Side-chain substitutions in a minibinder against a PepSY-like domain protein

The target is a putative beta-lactamase-inhibitor-like PepSY-like domain-containing protein from the Bacteroidota/Chlorobiota group.

Target sequence: MKTKNLLIALLLFSFTAFAQQVNVPKSAKDAFSKLYPKATEVKWDKENQGYEASFKLNGKDMSVIFDKDGKVMETETAIEISQLPKGVEKYVMDNFKGYKITGAAKIVKANGEELFEAEITKGKEKKDLFFDKNGKPEKKDVNKESEKENEKEEDEKD

Starting minibinder, 94 residues: SEELEEALENFASNYLKAYIMAENLIDELILDGKSPKDIKETAEALMKALDSIRIAGAKGNFNVEILVSTKLADVRIHVTKDGAEFIPKLKGQQ

Here is the predicted structure of the unmutated complex.
Amino acid sequence: MKTKNLLIALLLFSFTAFAQQVNVPKSAKDAFSKLYPKATEVKWDKENQGYEASFKLNGKDMSVIFDKDGKVMETETAIEISQLPKGVEKYVMDNFKGYKITGAAKIVKANGEELFEAEITKGKEKKDLFFDKNGKPEKKDVNKESEKENEKEEDEKD
Amino acid sequence: SEELEEALENFASNYLKAYIMAENLIDELILDGKSPKDIKETAEALMKALDSIRIAGAKGNFNVEILVSTKLADVRIHVTKDGAEFIPKLKGQQ
């Protein structure tokens, strides 16, 4: 039974997300303003590993994650579906019958790793799939952990 | 070593700052109405330079300076473990 629907937003997760004023370090705010002086609709959120600014720039949805010292850790930029790596559409058609690609983003990590996110949809069901710059699927499984795939990705970090 | 790993992390963050500044320049060129062909050539040159900087950092070189010259811009990119400089010059002769 969920009494929180009425009283409160007693969803602990929701309550902290919506009632919380994010206390963003000056170093992160300063780094953001220097890198993105023309950004609009800026919203800050606290992440596990830092502070995320979500914003619009030149009609594109973007986000950037900073650590507490203002180091840039990761960026995400909405892209056109046609900008996904070659082979992503075929992979979705072959492995996710009935799904279609409904959104795309490019993620750049500080270690130089580039990932491409495809949002796929079938009716009300949505999934996010990840691909490297060559269109090879990310081997990480949200429901299960694969130790062997993790080892291969560690090798790629170098 | 722990010092080497921290230097790599700092270099990587500064590389990403340079990457962002390159994207900002390309957006500025688009907003200024420059030719799509010339913008593409500039974007490709910048991305090639940034990739070279990233590869150099992965090999332990944490002080990389590259000069890019295209029809639309001359750009000096300098990435170290201590900072990133991205200095475009949009005037004329390329």

The site is built largely from the target's strands and loops. It offers nonpolar side chains, including L35, Y36, V72, V108 and A110, among polar ones such as N58, K60, K71 and K106. The binder lays its first helix against this surface, with contacts running from its N10 to its L31. All structures and binding effects described here are computed rather than measured, and may be mistaken. Each variant is made from, and compared with, the best design so far, called the working design.

The first variant carries L31S, at a binder leucine that rests against target N58. Predicted affinity falls sharply. No reliable binding arrangement emerges, so the serine's contacts are unknown. A small hydroxyl side chain offers less packing surface than leucine and is less favorable in a helix, and either difference could matter.

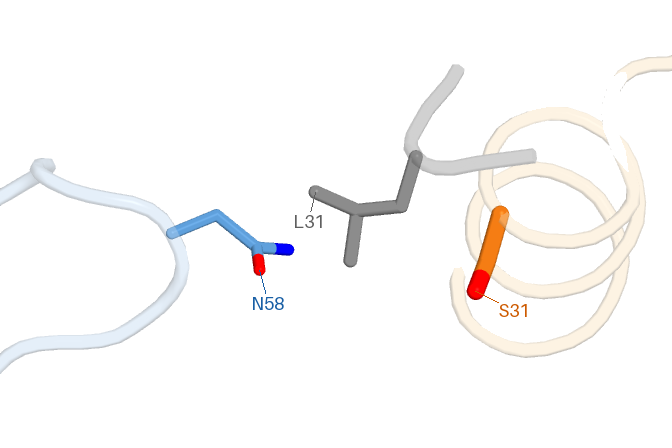
L31S beside target N58, with the old side chain in gray, the new one in orange and the target in blue. The close-ups each come from a single predicted structure, whose polar contacts are dashed; the text goes by what most predictions agree on, which may be fewer bonds.

D27L replaces an aspartate of the first helix that forms a salt bridge with target K60. The substitution is expected to reduce affinity. The leucine settles against target L57 and N58, but this packing apparently does not repay the loss of the charge pair.

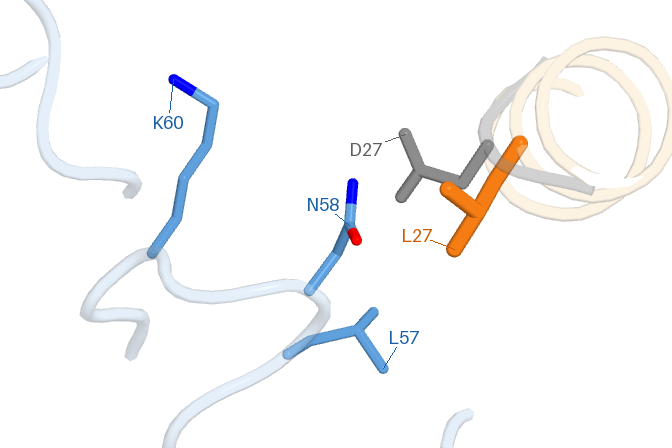
D27L with target L57, N58 and K60.

Binder N10 forms a hydrogen bond with target K71, and N10R puts an arginine in its place. Predicted affinity falls. The arginine only grazes K71 and the hydrogen bond is gone, plausibly because two positively charged side chains make poor partners.

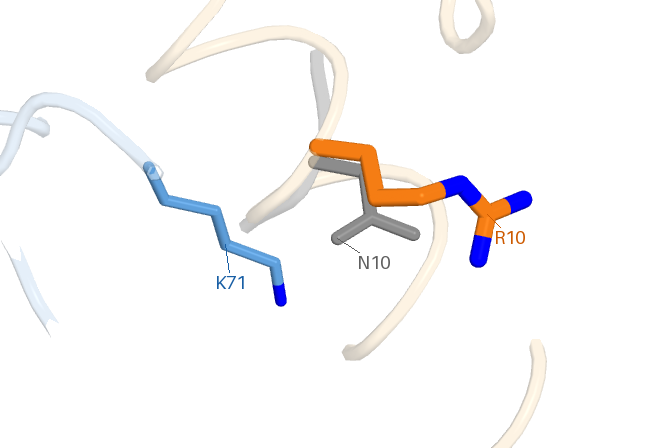
N10R next to target K71.

L31Q exchanges the leucine lying against target N58 for glutamine. A large drop in affinity is predicted, and the binder has no well-defined placement. Glutamine is longer than serine and suits a helix well, so the two results together suggest that leucine's nonpolar character is what counts.

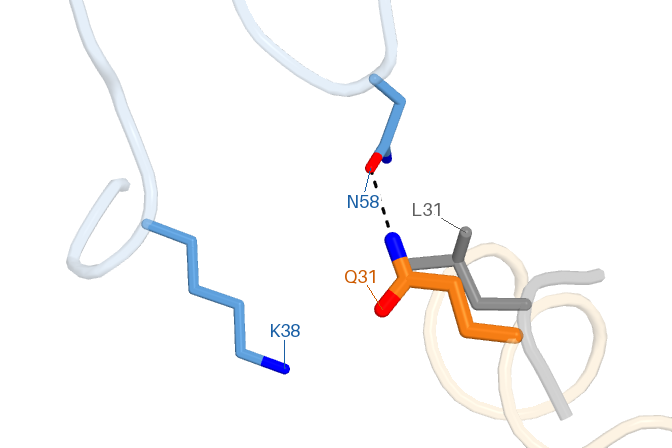
L31Q with target K38 and N58.

The next variant combines S13I and N24R. Binder S13 touches target K71 and hydrogen bonds to the backbone of target V72, while binder N24 hydrogen bonds to the backbone of target L35. The pair is expected to reduce affinity greatly, and the complex cannot be modelled with confidence. Bonds to a backbone demand a particular reach and angle, which larger side chains may not reproduce, but the effects of the two substitutions cannot be separated.

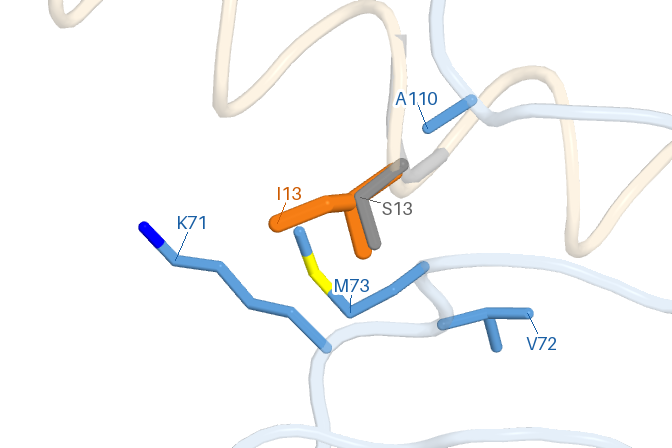
S13I, with the variant laid onto the earlier design's pose, near target K71, V72, M73 and A110.

K17G removes the side chain of a binder lysine that lies across target L35 and V72. Predicted affinity rises, and K17G enters the working design. The glycine hardly reaches either residue, but its neighbor L16 gains a contact with target M73. Removing a long, charged group from a nonpolar patch may let the helix seat better, enough to offset glycine's usual cost to helix stability.

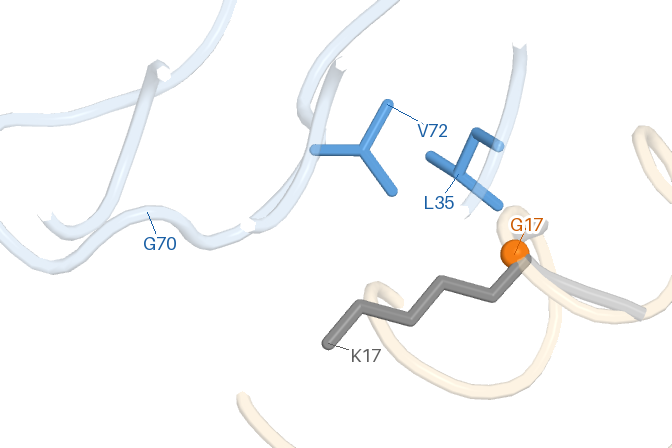
K17G with target L35, G70 and V72.

Binder A12 sits against A110 in a target loop, and A12I enlarges it to isoleucine. Predicted affinity falls steeply, leaving no dependable picture of the interface. Isoleucine branches right beside the backbone, and there may be too little room for that shape so near the loop.

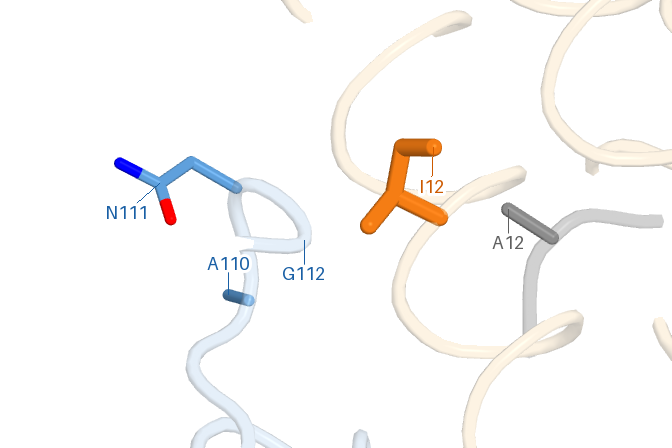
A12I beside target A110, N111 and G112.

A12Q places glutamine at the same position, where alanine touches target A110. This is expected to enhance affinity greatly, and the working design now carries both A12Q and K17G. The glutamine keeps the A110 contact and extends to target N111, although binder Y19 loses a hydrogen bond to target E114. The contrast with isoleucine suggests that a larger residue fits if it is slender near the backbone and presents a polar tip to the loop.

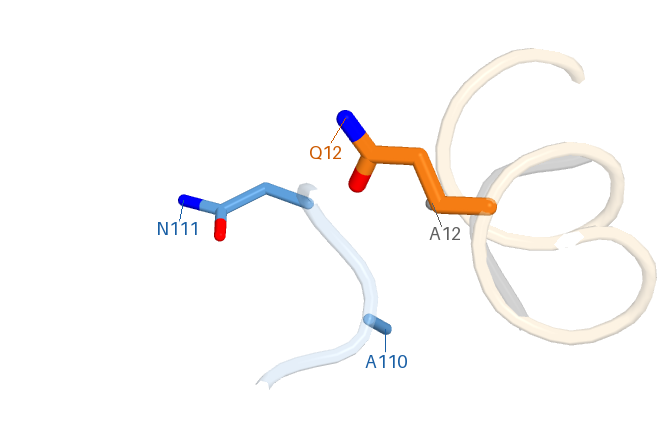
A12Q with target A110 and N111.

L16R alters a binder leucine in the middle of the interface, surrounded by target V72, M73, E74, T75, V108 and A110. The computed result is a severe loss of affinity, with no convincing bound structure. The likely difficulty is fitting a long, charged side chain into a space that would shield it from water.

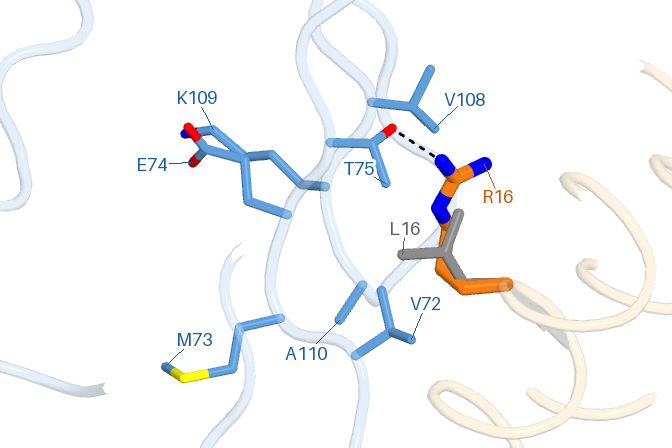
L16R among target V72, M73, E74, T75, V108, K109 and A110.

N10Q lengthens the binder amide that hydrogen bonds to target K71 by one methylene group. Predicted affinity declines. Like arginine before it, glutamine makes only glancing contact with K71. Since the amide is retained and no charge is added, the bond seems to depend on asparagine's shorter reach.

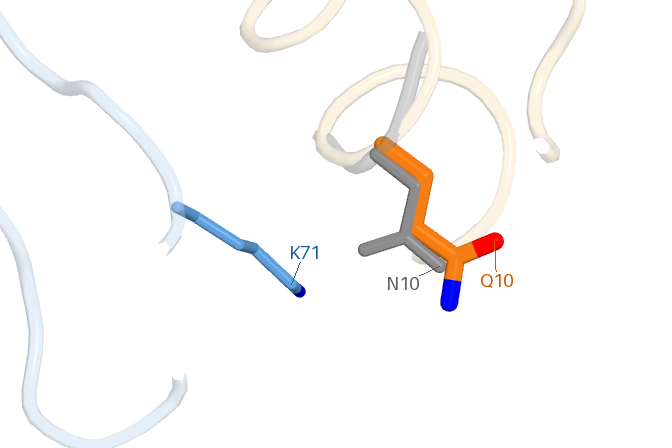
N10Q next to target K71.

Another variant pairs L16R with R54L. Binder L16 occupies the patch around target V72 and V108, while R54, on the binder's second helix, leans on target N111 and G112. Affinity is expected to fall greatly, and the binding mode becomes uncertain. L16R alone has a similar effect, so little can be concluded about R54L.

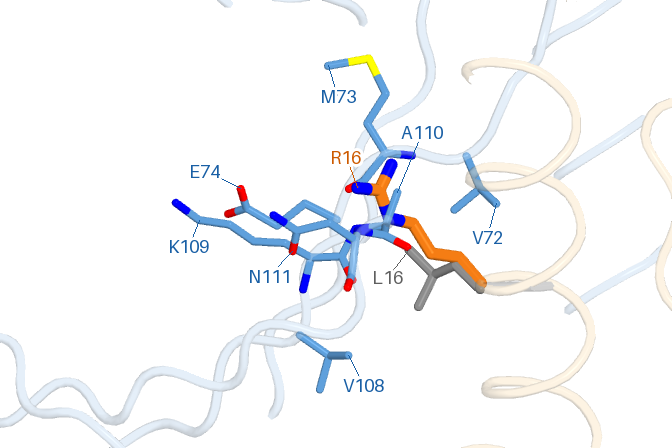
L16R, with the variant laid onto the earlier design's pose, near target V72, M73, E74, V108 and A110.

L16W puts tryptophan in place of the leucine nestled between the target's V72 to T75 stretch and its V108 and A110. Predicted affinity drops sharply, and no trustworthy complex results. Tryptophan is largely nonpolar, so that property alone is not enough here; its broad, rigid ring is probably too big.

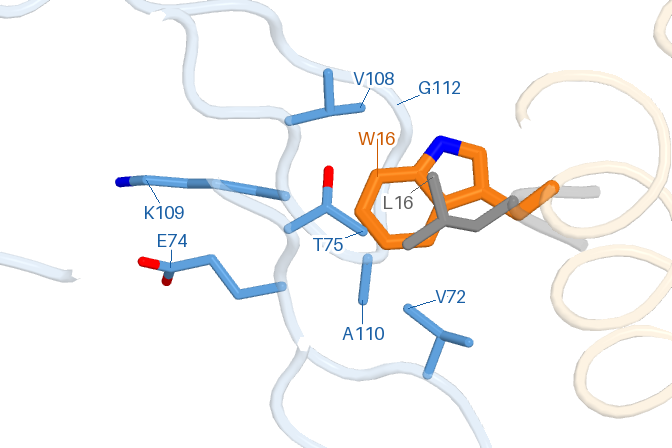
L16W among target V72, E74, T75, V108, A110 and G112.

Y15W and S52K are made together. Binder Y15 only brushes target A110 and G112, and S52, on the second helix, has no lasting contact with the target. The pair is expected to enhance affinity, and both join the working design. The tryptophan lies against target V108 and G112, while the lysine makes no consistent contact. Added packing by the larger ring is a reasonable explanation, but neither substitution is tested alone, and an indirect contribution from S52K remains possible.

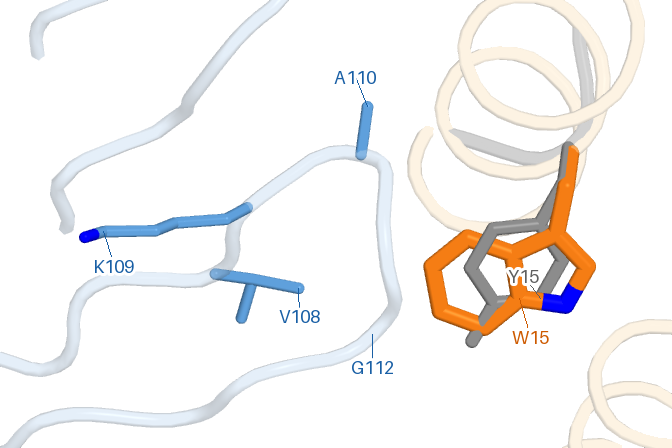
Y15W with target V108, K109, A110 and G112.

L16I swaps leucine for its isomer at the position touching target V72, M73, E74, T75, V108 and A110. Predicted affinity falls a long way. The isoleucine keeps most of these neighbors, losing target M73 and gaining target K109, and binder R54 picks up a contact with target N111. These modest shifts do not explain so large an effect. Branching nearer the backbone may spoil the closeness of the fit.

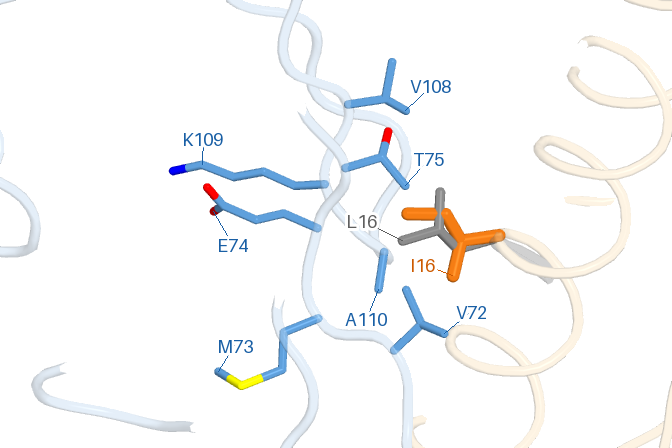
L16I among target V72, M73, E74, T75, V108, K109 and A110.

Binder Y19 hydrogen bonds to target K106 and rests on target V108. Changing it by Y19I is expected to reduce affinity. The isoleucine holds no steady contact with the target, and binder L16 loses touch with target M73. Binder W15 gains a contact with target A110, and binder D27 a hydrogen bond to target N58, but these apparently cannot replace tyrosine's reach and polar tip.

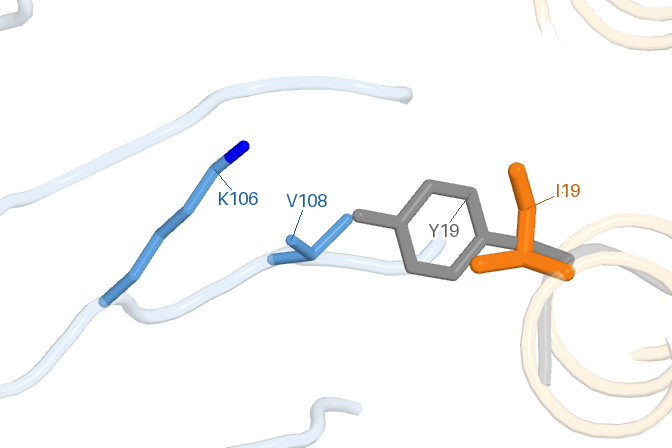
Y19I with target K106 and V108.

L16Q and Y19R together change the leucine in the patch around target V72 and the tyrosine that meets target K106 and V108. Predicted affinity falls. The glutamine keeps only V72 of leucine's packing partners and hydrogen bonds to the backbone of target K109. The arginine stays against V108 and hydrogen bonds to target T75, while binder Q12 loses its contact with target A110. New polar bonds seem not to make up for lost packing, though the share of each substitution is unknown.

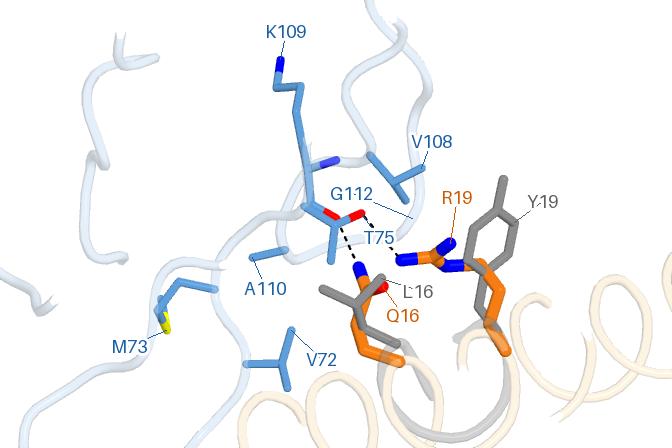
L16Q and Y19R with target V72, M73, T75, V108, K109 and A110.

The best design of the series carries A12Q, Y15W, K17G and S52K, and its predicted affinity is far above that of the starting minibinder. Its interface is modelled with confidence.

Final sequence: SEELEEALENFQSNWLGAYIMAENLIDELILDGKSPKDIKETAEALMKALDKIRIAGAKGNFNVEILVSTKLADVRIHVTKDGAEFIPKLKGQQ

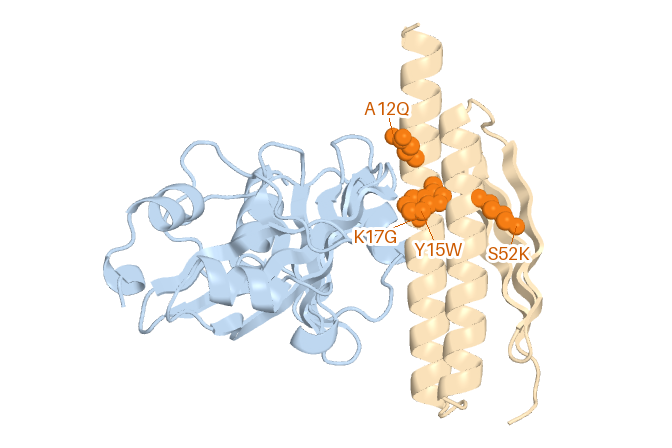
The whole final complex, with the target in pale blue, the binder in pale orange and the side chains that differ from the start as orange spheres.

For this target, the predictions favor a helix anchored by leucine at binder position 16, fitted against target V72 to T75, V108 and A110. Around it they favor glutamine at 12 to reach target N111, tyrosine at 19 to span target K106 and V108, and glycine over lysine at 17. Tryptophan at 15, against target V108 and G112, is favored in combination with lysine at 52. Binder I20 and M21 cover target L35 but are not varied, and binder R54 touches target G112 but is never changed alone.

Toward the edges, the predictions favor polar side chains of matched length and charge: asparagine at 10 for target K71 and aspartate at 27 for target K60. Serine at 13 and asparagine at 24, tested only as a pair, bond to the target backbone. Leucine at 31 is preferred to serine or glutamine, although it is not among the final design's steady contacts. The changes to avoid, on these predictions, are charge, extra bulk or altered branching at 16, isoleucine at 12 or 19, and longer or nonpolar replacements that give up the existing hydrogen bonds and salt bridge at the edges.